The target is Maf-like protein, from Bacteria candidate phyla.

Target sequence: MKIVVCGSMTNFLKMLKLKKELGTLGHKVILPNPDTDDQLKEIAANKYVDTHQIKIKYDYIRKHYNHIVEADCVLIANYDKNRTKNYVGGNSFLEMGFAYSMNKPIFLLNPIPEIDFYYHEMVAMQPIILNGDLKLLESLSKPYTKPLTTTTKSIFTQP

Starting binder: QFTLDPEEIGKMDLEGIRKMFEIVKSKIRDNEAILKNNPGLSKKKTKEIKKQLKYLYFLLKVLIFQ

Predicted structure:
Amino acid sequence: MKIVVCGSMTNFLKMLKLKKELGTLGHKVILPNPDTDDQLKEIAANKYVDTHQIKIKYDYIRKHYNHIVEADCVLIANYDKNRTKNYVGGNSFLEMGFAYSMNKPIFLLNPIPEIDFYYHEMVAMQPIILNGDLKLLESLSKPYTKPLTTTTKSIFTQP
Amino acid sequence: QFTLDPEEIGKMDLEGIRKMFEIVKSKIRDNEAILKNNPGLSKKKTKEIKKQLKYLYFLLKVLIFQ
Repeated sequence: MKIVVCGSMTNFLKMLKLKKELGTLGHKVILPNPDTDDQLKEIAANKYVDTHQIKIKYDYIRKHYNHIVEADCVLIANYDKNRTKNYVGGNSFLEMGFAYSMNKPIFLLNPIPEIDFYYHEMVAMQPIILNGDLKLLESLSKPYTKPLTTTTKSIFTQP
Repeated sequence: QFTLDPEEIGKMDLEGIRKMFEIVKSKIRDNEAILKNNPGLSKKKTKEIKKQLKYLYFLLKVLIFQ
């Protein structure tokens, strides 16, 4: 599959390892970072004072959306960040929403974080939880998966 | 040498990110100016500055997308 991996750049080394592991399983991985030397040089030289002004100028939200359009699925690399277990940031939450609107599978590396504002929205988008088992991507790679209900999950996950 | 662990960036608040973003941009501009204004630099010095720039550009990307 072609997989867009979403996550915090503070976990770059972990995401790079994840990309290598997925590559050994035969997947093509896109990390969600537009990174050209020319753009970064322009950013460093310019008078912009804030990071979100840069995201507007280069339209990075649209670029993330377009990467998902070309992909088969989205994988949220929800490692711990700071005080939050299985952190899903605003960018990753948006990318879950993009994949959902396109009827593309949403995978989470780890369980859904208990974040008060959007826990129920993440559950409603019906992500598939890998719990570190990357082989589940092959068995669950259909464009749309059934809702994660206790009854449905029990039927399909029994050895 | 300027060193900052990307994981430390993840602990910063918005003000800390903004301040570090300006510091890293300033250091990039300084090192780029050294390369531009001193074409006769030794190969060793040039390599050291380019290595520092590669790391500073990586940090800039982390500060933008963290």

All structures and outcomes here are computed predictions, not experimental measurements.

## Mutant 1

Q: With the starting binder as the baseline, what do Ile9 to Asn, Gly10 to Trp and Arg29 to Leu do?

A: Predicted binding is reduced. Leucine cannot make Arg29's hydrogen bond to the target's Ala44 backbone, but the mutant cannot be placed reliably, so the cause is uncertain.

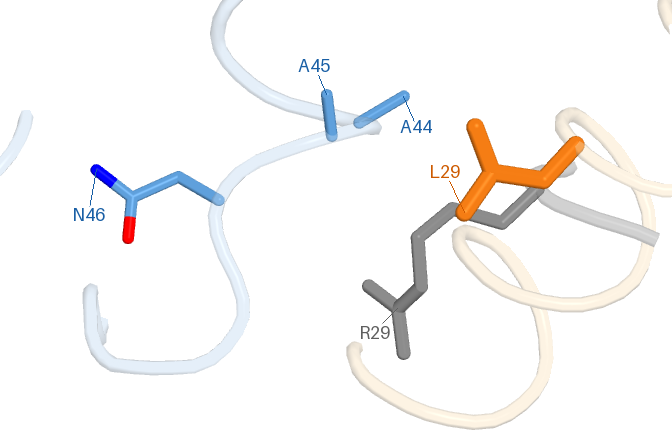
Arg29 to Leu near target Ala44 and Ala45, with the old side chain gray, the new orange and the target blue. Dashes in these pictures mark polar contacts in a single prediction; some don't hold up in repeat predictions, and the text doesn't count them.

## Mutant 2

Q: What follows from Glu7 to Lys, Tyr57 to Phe and Phe58 to Met?

A: Predicted binding is essentially unchanged. Phe57 still rests against target Leu40 and Lys41, suggesting the tyrosine hydroxyl is dispensable. Position 58 loses contact with target Phe12. The baseline stays.

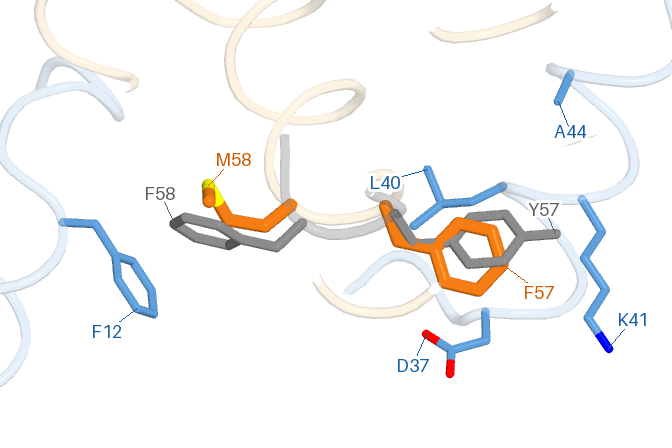
Tyr57 to Phe and Phe58 to Met near target Phe12, Leu40 and Lys41.

## Mutant 3

Q: How do Ile9 to Arg, Phe21 to Ser and Tyr57 to Trp fare?

A: The modelled interaction gets weaker, and the binder's placement becomes uncertain. Small, polar serine probably cannot cover target Ile43, Thr51 and Ile54 as Phe21 does, though the other replacements may contribute.

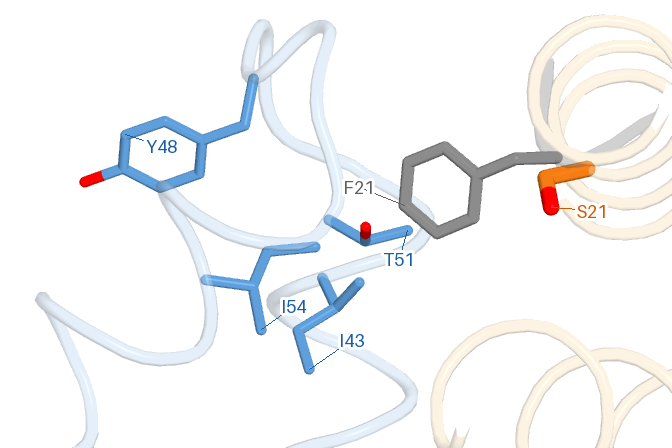
Phe21 to Ser, overlaid on the baseline pose, near target Ile43, Thr51 and Ile54.

## Mutant 4

Q: What about Gln1 to Ser, Lys25 to Met and Gln66 to Ala?

A: Predicted binding holds about level, so the baseline stays. Methionine, like lysine's hydrocarbon stem, lies against target Ile43 and Ala44. Position 66 loses backbone hydrogen bonds to target Ser8 and Lys81, perhaps offset by one from binder Gly10 to target Asn82.

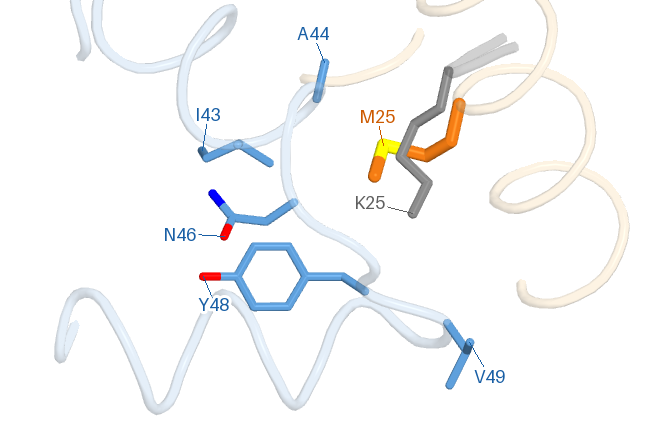
Lys25 to Met near target Ile43 and Ala44.

## Mutant 5

Q: What does Phe58 to Met do alone, in helix 3?

A: This mutant is predicted to bind more tightly and becomes the baseline. Both side chains meet target Phe12, but flexible methionine may let helix 1 settle: binder Pro6 now reaches target Leu13, and binder Glu7 forms a backbone hydrogen bond with target Thr10. Mutant 2's other replacements may mask this benefit.

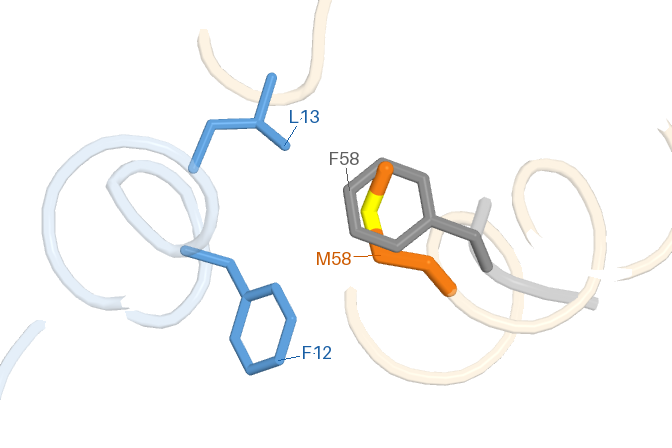
Phe58 to Met near target Phe12 and Leu13.

## Mutant 6

Q: How does Gln66 to Ala, at the binder's C-terminus, fare alone?

A: Predicted binding is reduced. Glutamine only grazes target Met9, Thr10 and Lys55 here, and alanine makes no lasting contact. So small a loss does not clearly explain the result.

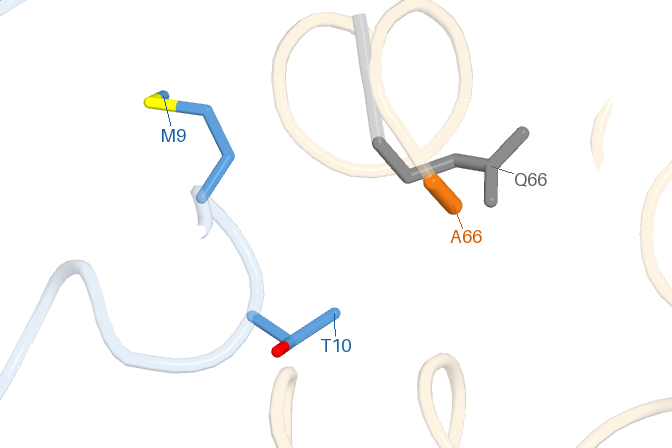
Gln66 to Ala near target Met9 and Thr10.

## Mutant 7

Q: What happens with Pro6 to Tyr, Arg18 to Gln and Phe21 to Met?

A: The mutant is predicted to bind more weakly. Gln18 gains target Asp50, but Met21 gives up target Ile43 and Ile54. Tyr6 keeps proline's partners, while neighbouring Glu7 loses its hydrogen bond to target Thr10 and salt bridge to target Lys14. Either region could be responsible.

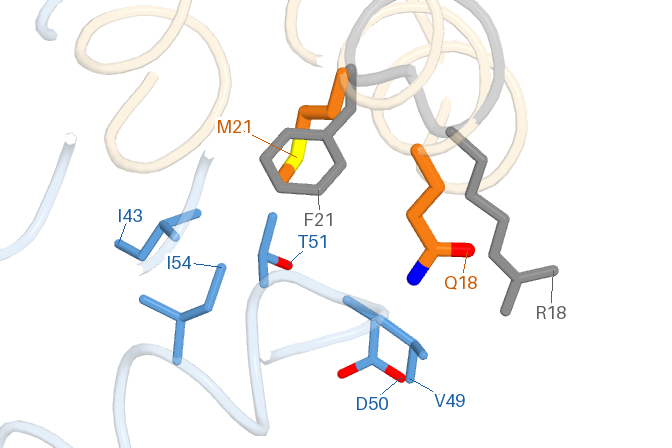
Phe21 to Met and Arg18 to Gln near target Ile43, Asp50 and Thr51.

## Mutant 8

Q: What do Lys11 to Asp, Phe21 to Met and Lys25 to Ile do?

A: The modelled interaction gets much stronger, and all three join the baseline. Ile25 trades lysine's hydrogen bonds to the target backbone for packing against target Lys47, while keeping Ala44. Along helix 2, Arg18, Met21 and Glu22 now meet target Val49, and binder Leu14 reaches target His52. Asp11 stays peripheral. The repacked helix plausibly explains the gain, but no replacement earns sole credit.

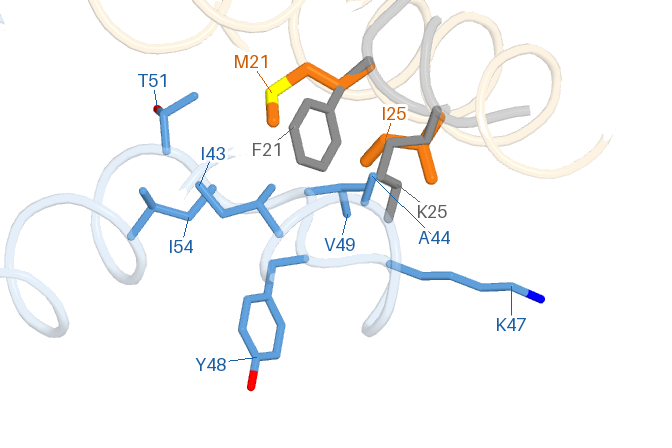
Lys25 to Ile and Phe21 to Met near target Ala44, Lys47, Val49 and Thr51.

## Mutant 9

Q: What is the effect of Val62 to Leu, in helix 3?

A: Predicted binding hardly moves, and valine stays. Leucine keeps target Met9 but loses Thr10, suggesting that nonpolar contact with the methionine suffices.

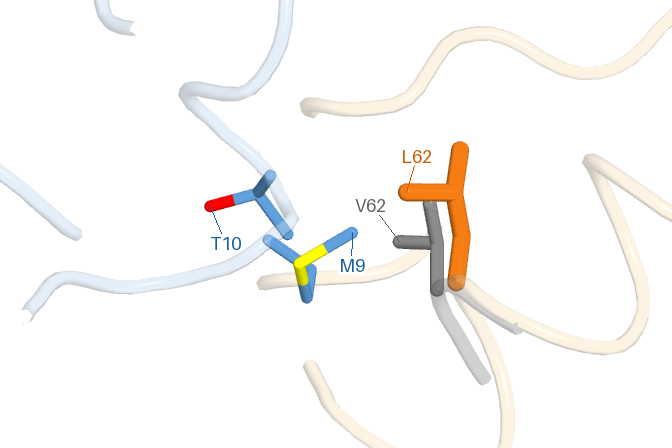
Val62 to Leu near target Met9 and Thr10.

## Mutant 10

Q: What comes of Arg18 to Gln, Arg29 to Gln and Gln66 to Ala?

A: The modelled interaction gets weaker. Gln18 still touches target Val49, but the shorter Gln29 hydrogen-bonds to the target backbone only at Ala44, losing Ala45. Ala66 drops the terminal hydrogen bonds and, given mutant 6, could explain the decline itself.

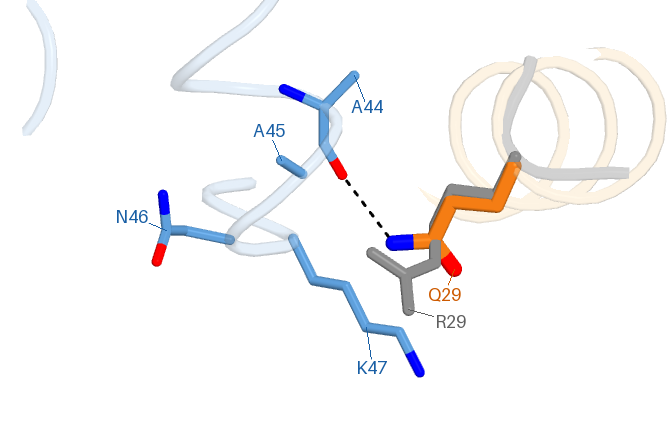
Arg29 to Gln near target Ala44, Ala45 and Lys47.

## Mutant 11

Q: How do Ile17 to Asn, Arg18 to Leu and Glu22 to Ile fare in helix 2?

A: Predicted binding is greatly reduced. Positions 18 and 22 both leave target Val49, and binder Leu14 leaves target His52. Long charged side chains may offer reach that branched hydrophobic ones lack; polar Asn17 could also disturb the fold.

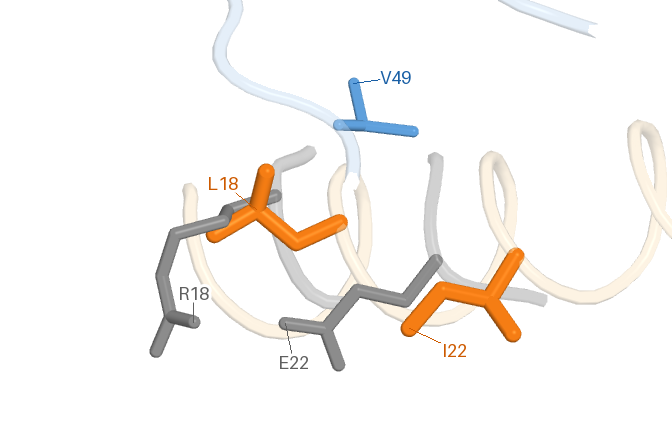
Arg18 to Leu and Glu22 to Ile near target Val49.

## Mutant 12

Q: What does Tyr57 to Trp do alone?

A: The mutant is predicted to bind more weakly. Tryptophan keeps target Leu40 and Lys41 and adds Ala44, which binder Ile28 loses. The larger ring may displace a useful neighbour.

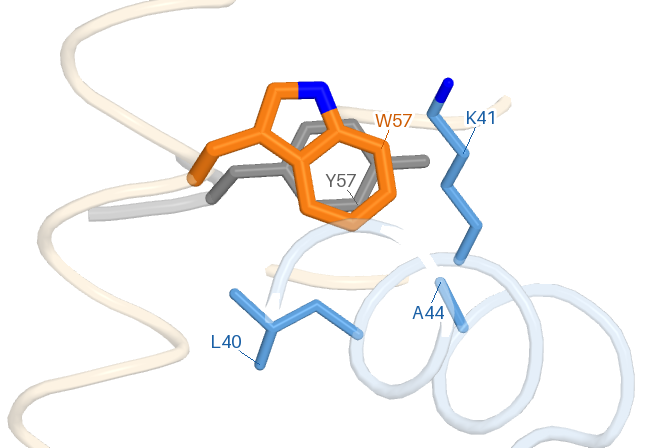
Tyr57 to Trp near target Leu40, Lys41 and Ala44.

## Mutant 13

Q: What about Leu60 to Lys, in helix 3?

A: The modelled interaction gets far weaker, and no dependable bound arrangement emerges. Leu60 sits against target Leu40, where burying a charge is probably costly.

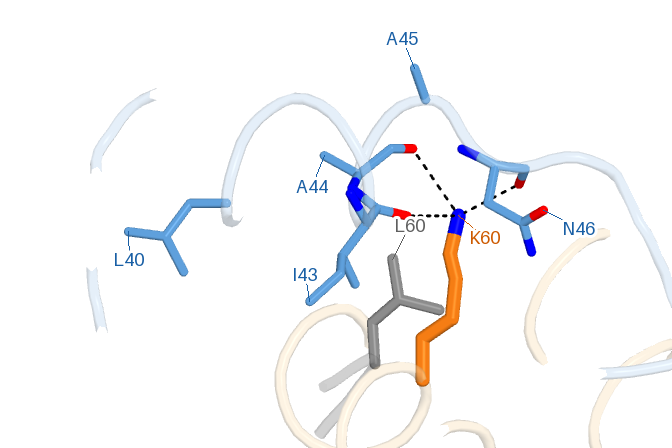
Leu60 to Lys near target Leu40, Ile43 and Ala44.

## Mutant 14

Q: What follows from Pro6 to Tyr, Ile25 to Leu and Gln66 to Asp?

A: Predicted binding is sharply reduced. Local contacts do not explain it: Tyr6 adds packing, Leu25 keeps its partners, and Asp66 forms a salt bridge with target Lys81. Elsewhere, binder Ile28 leaves target Ala44 and binder Arg29 loses its hydrogen bonds to the target backbone, which may outweigh those gains.

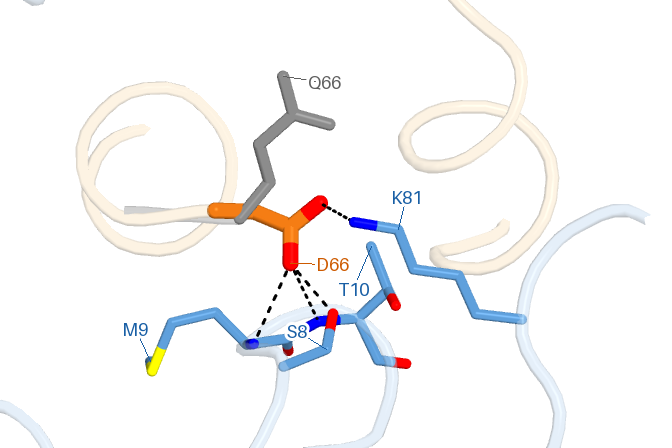
Gln66 to Asp near target Ser8, Met9, Thr10 and Lys81.

## Mutant 15

Q: What happens with Leu14 to Arg, Leu60 to Ile and Lys61 to Glu?

A: This mutant is predicted to bind much more weakly. Glu61 loses lysine's hydrogen bonds to target Asn33 and Thr36 and approaches target Asp35, which probably repels it. Arg14 also loses target His52, and Ile60 shifts to target Ile43, so the causes cannot be separated.

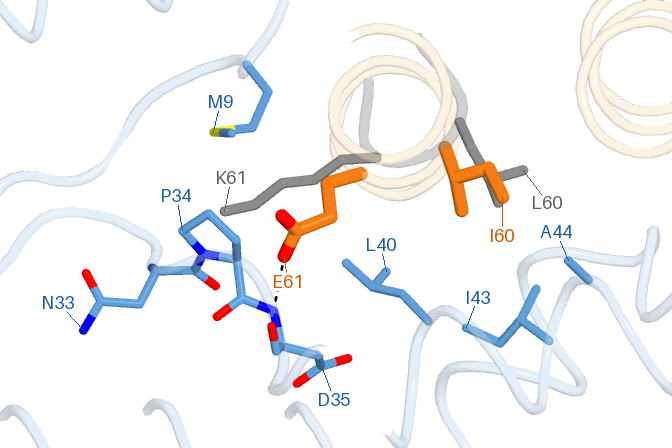
Lys61 to Glu and Leu60 to Ile near target Asn33, Asp35, Leu40 and Ile43.

## Mutant 16

Q: What do Met21 to Ile, Ile25 to Ala and Gln66 to Lys do?

A: The modelled interaction gets much weaker. Ile21 only brushes target Val49 and Thr51, and Ala25 no longer reaches target Lys47, suggesting that shorter side chains loosen helix 2's fit. Lys66 also shifts its backbone bonding to target Lys55.

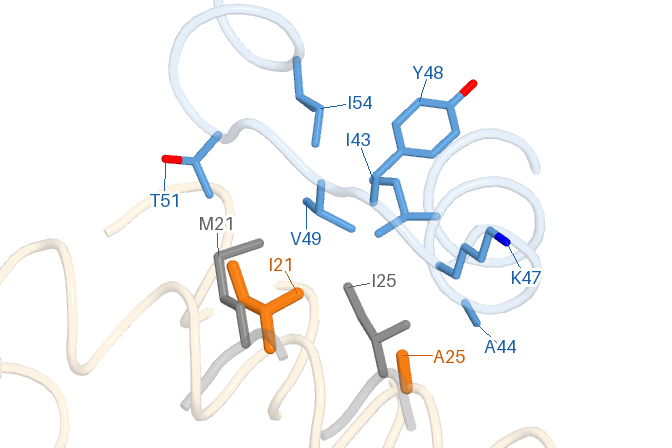
Ile25 to Ala and Met21 to Ile near target Ala44, Lys47, Val49 and Thr51.

## Mutant 17

Q: What is the effect of Asp11 to Lys, in helix 1?

A: Predicted binding is about the same, and aspartate stays. Either residue merely skims target Asn82. This reversal suggests that mutant 8's gain comes from the pair at positions 21 and 25.

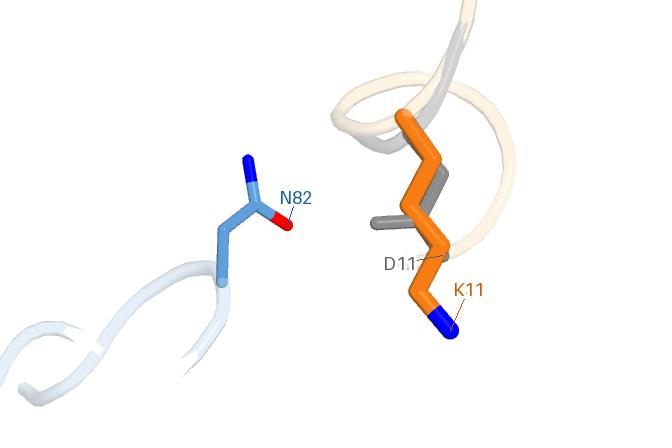
Asp11 to Lys near target Asn82.

## Mutant 18

Q: How do Ile25 to Trp, Tyr57 to Trp and Ile64 to Gln fare?

A: Predicted binding is greatly reduced, and the mutant's position is unresolved. Two bulky rings may crowd target Ala44, while polar glutamine seems ill suited to target Ile43 and Ile54.

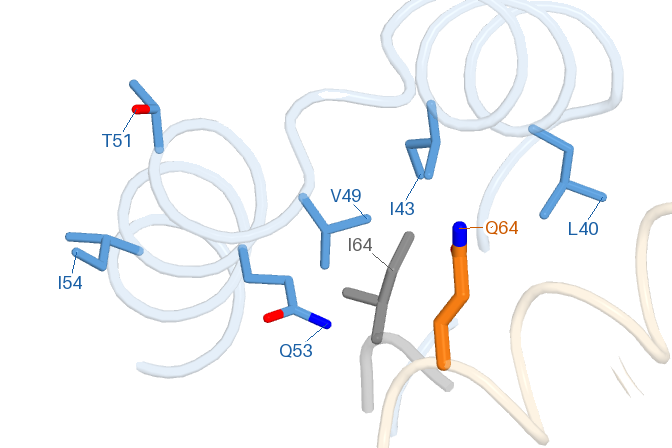
Ile64 to Gln near target Ile43 and Ile54.

## What the target wants

Mutant 8 is best overall and is predicted to bind far more tightly than the start. It carries Lys11 to Asp, Phe21 to Met, Lys25 to Ile and Phe58 to Met.

Final binder: QFTLDPEEIGDMDLEGIRKMMEIVISKIRDNEAILKNNPGLSKKKTKEIKKQLKYLYMLLKVLIFQ

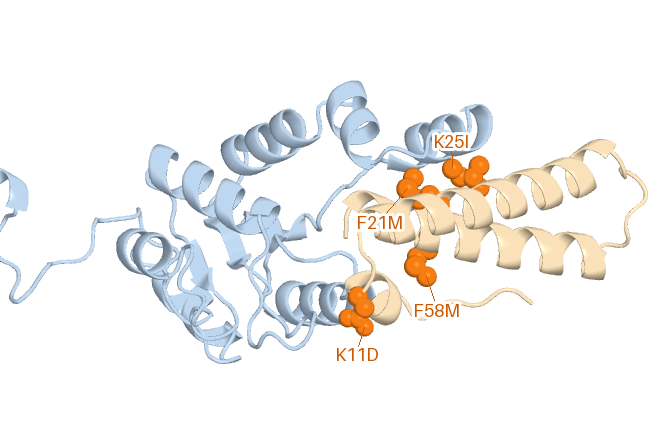
The final complex, with the target pale blue, the binder pale orange and replaced side chains as orange spheres.

On helix 2, the predictions favor nonpolar Met21 and Ile25 together, against target Ala44, Lys47, Val49 and Thr51. Around them, they favor leucine at 14, long side chains at 18 and 22, and Arg29 hydrogen-bonding to the target backbone.

On helix 3, they favor a single aromatic ring at 57, methionine at 58, and hydrophobic residues at 60, 62, 64 and 65, covering target Met9, Leu40, Ile43 and Ile54. Binder Lys61 and the backbone of terminal Gln66 supply hydrogen bonds.

Single replacements argue against lysine at 60, tryptophan at 57 and alanine at 66. Combined ones caution, less conclusively, against an acid at 61, a polar residue at 64 and small residues at 21 and 25.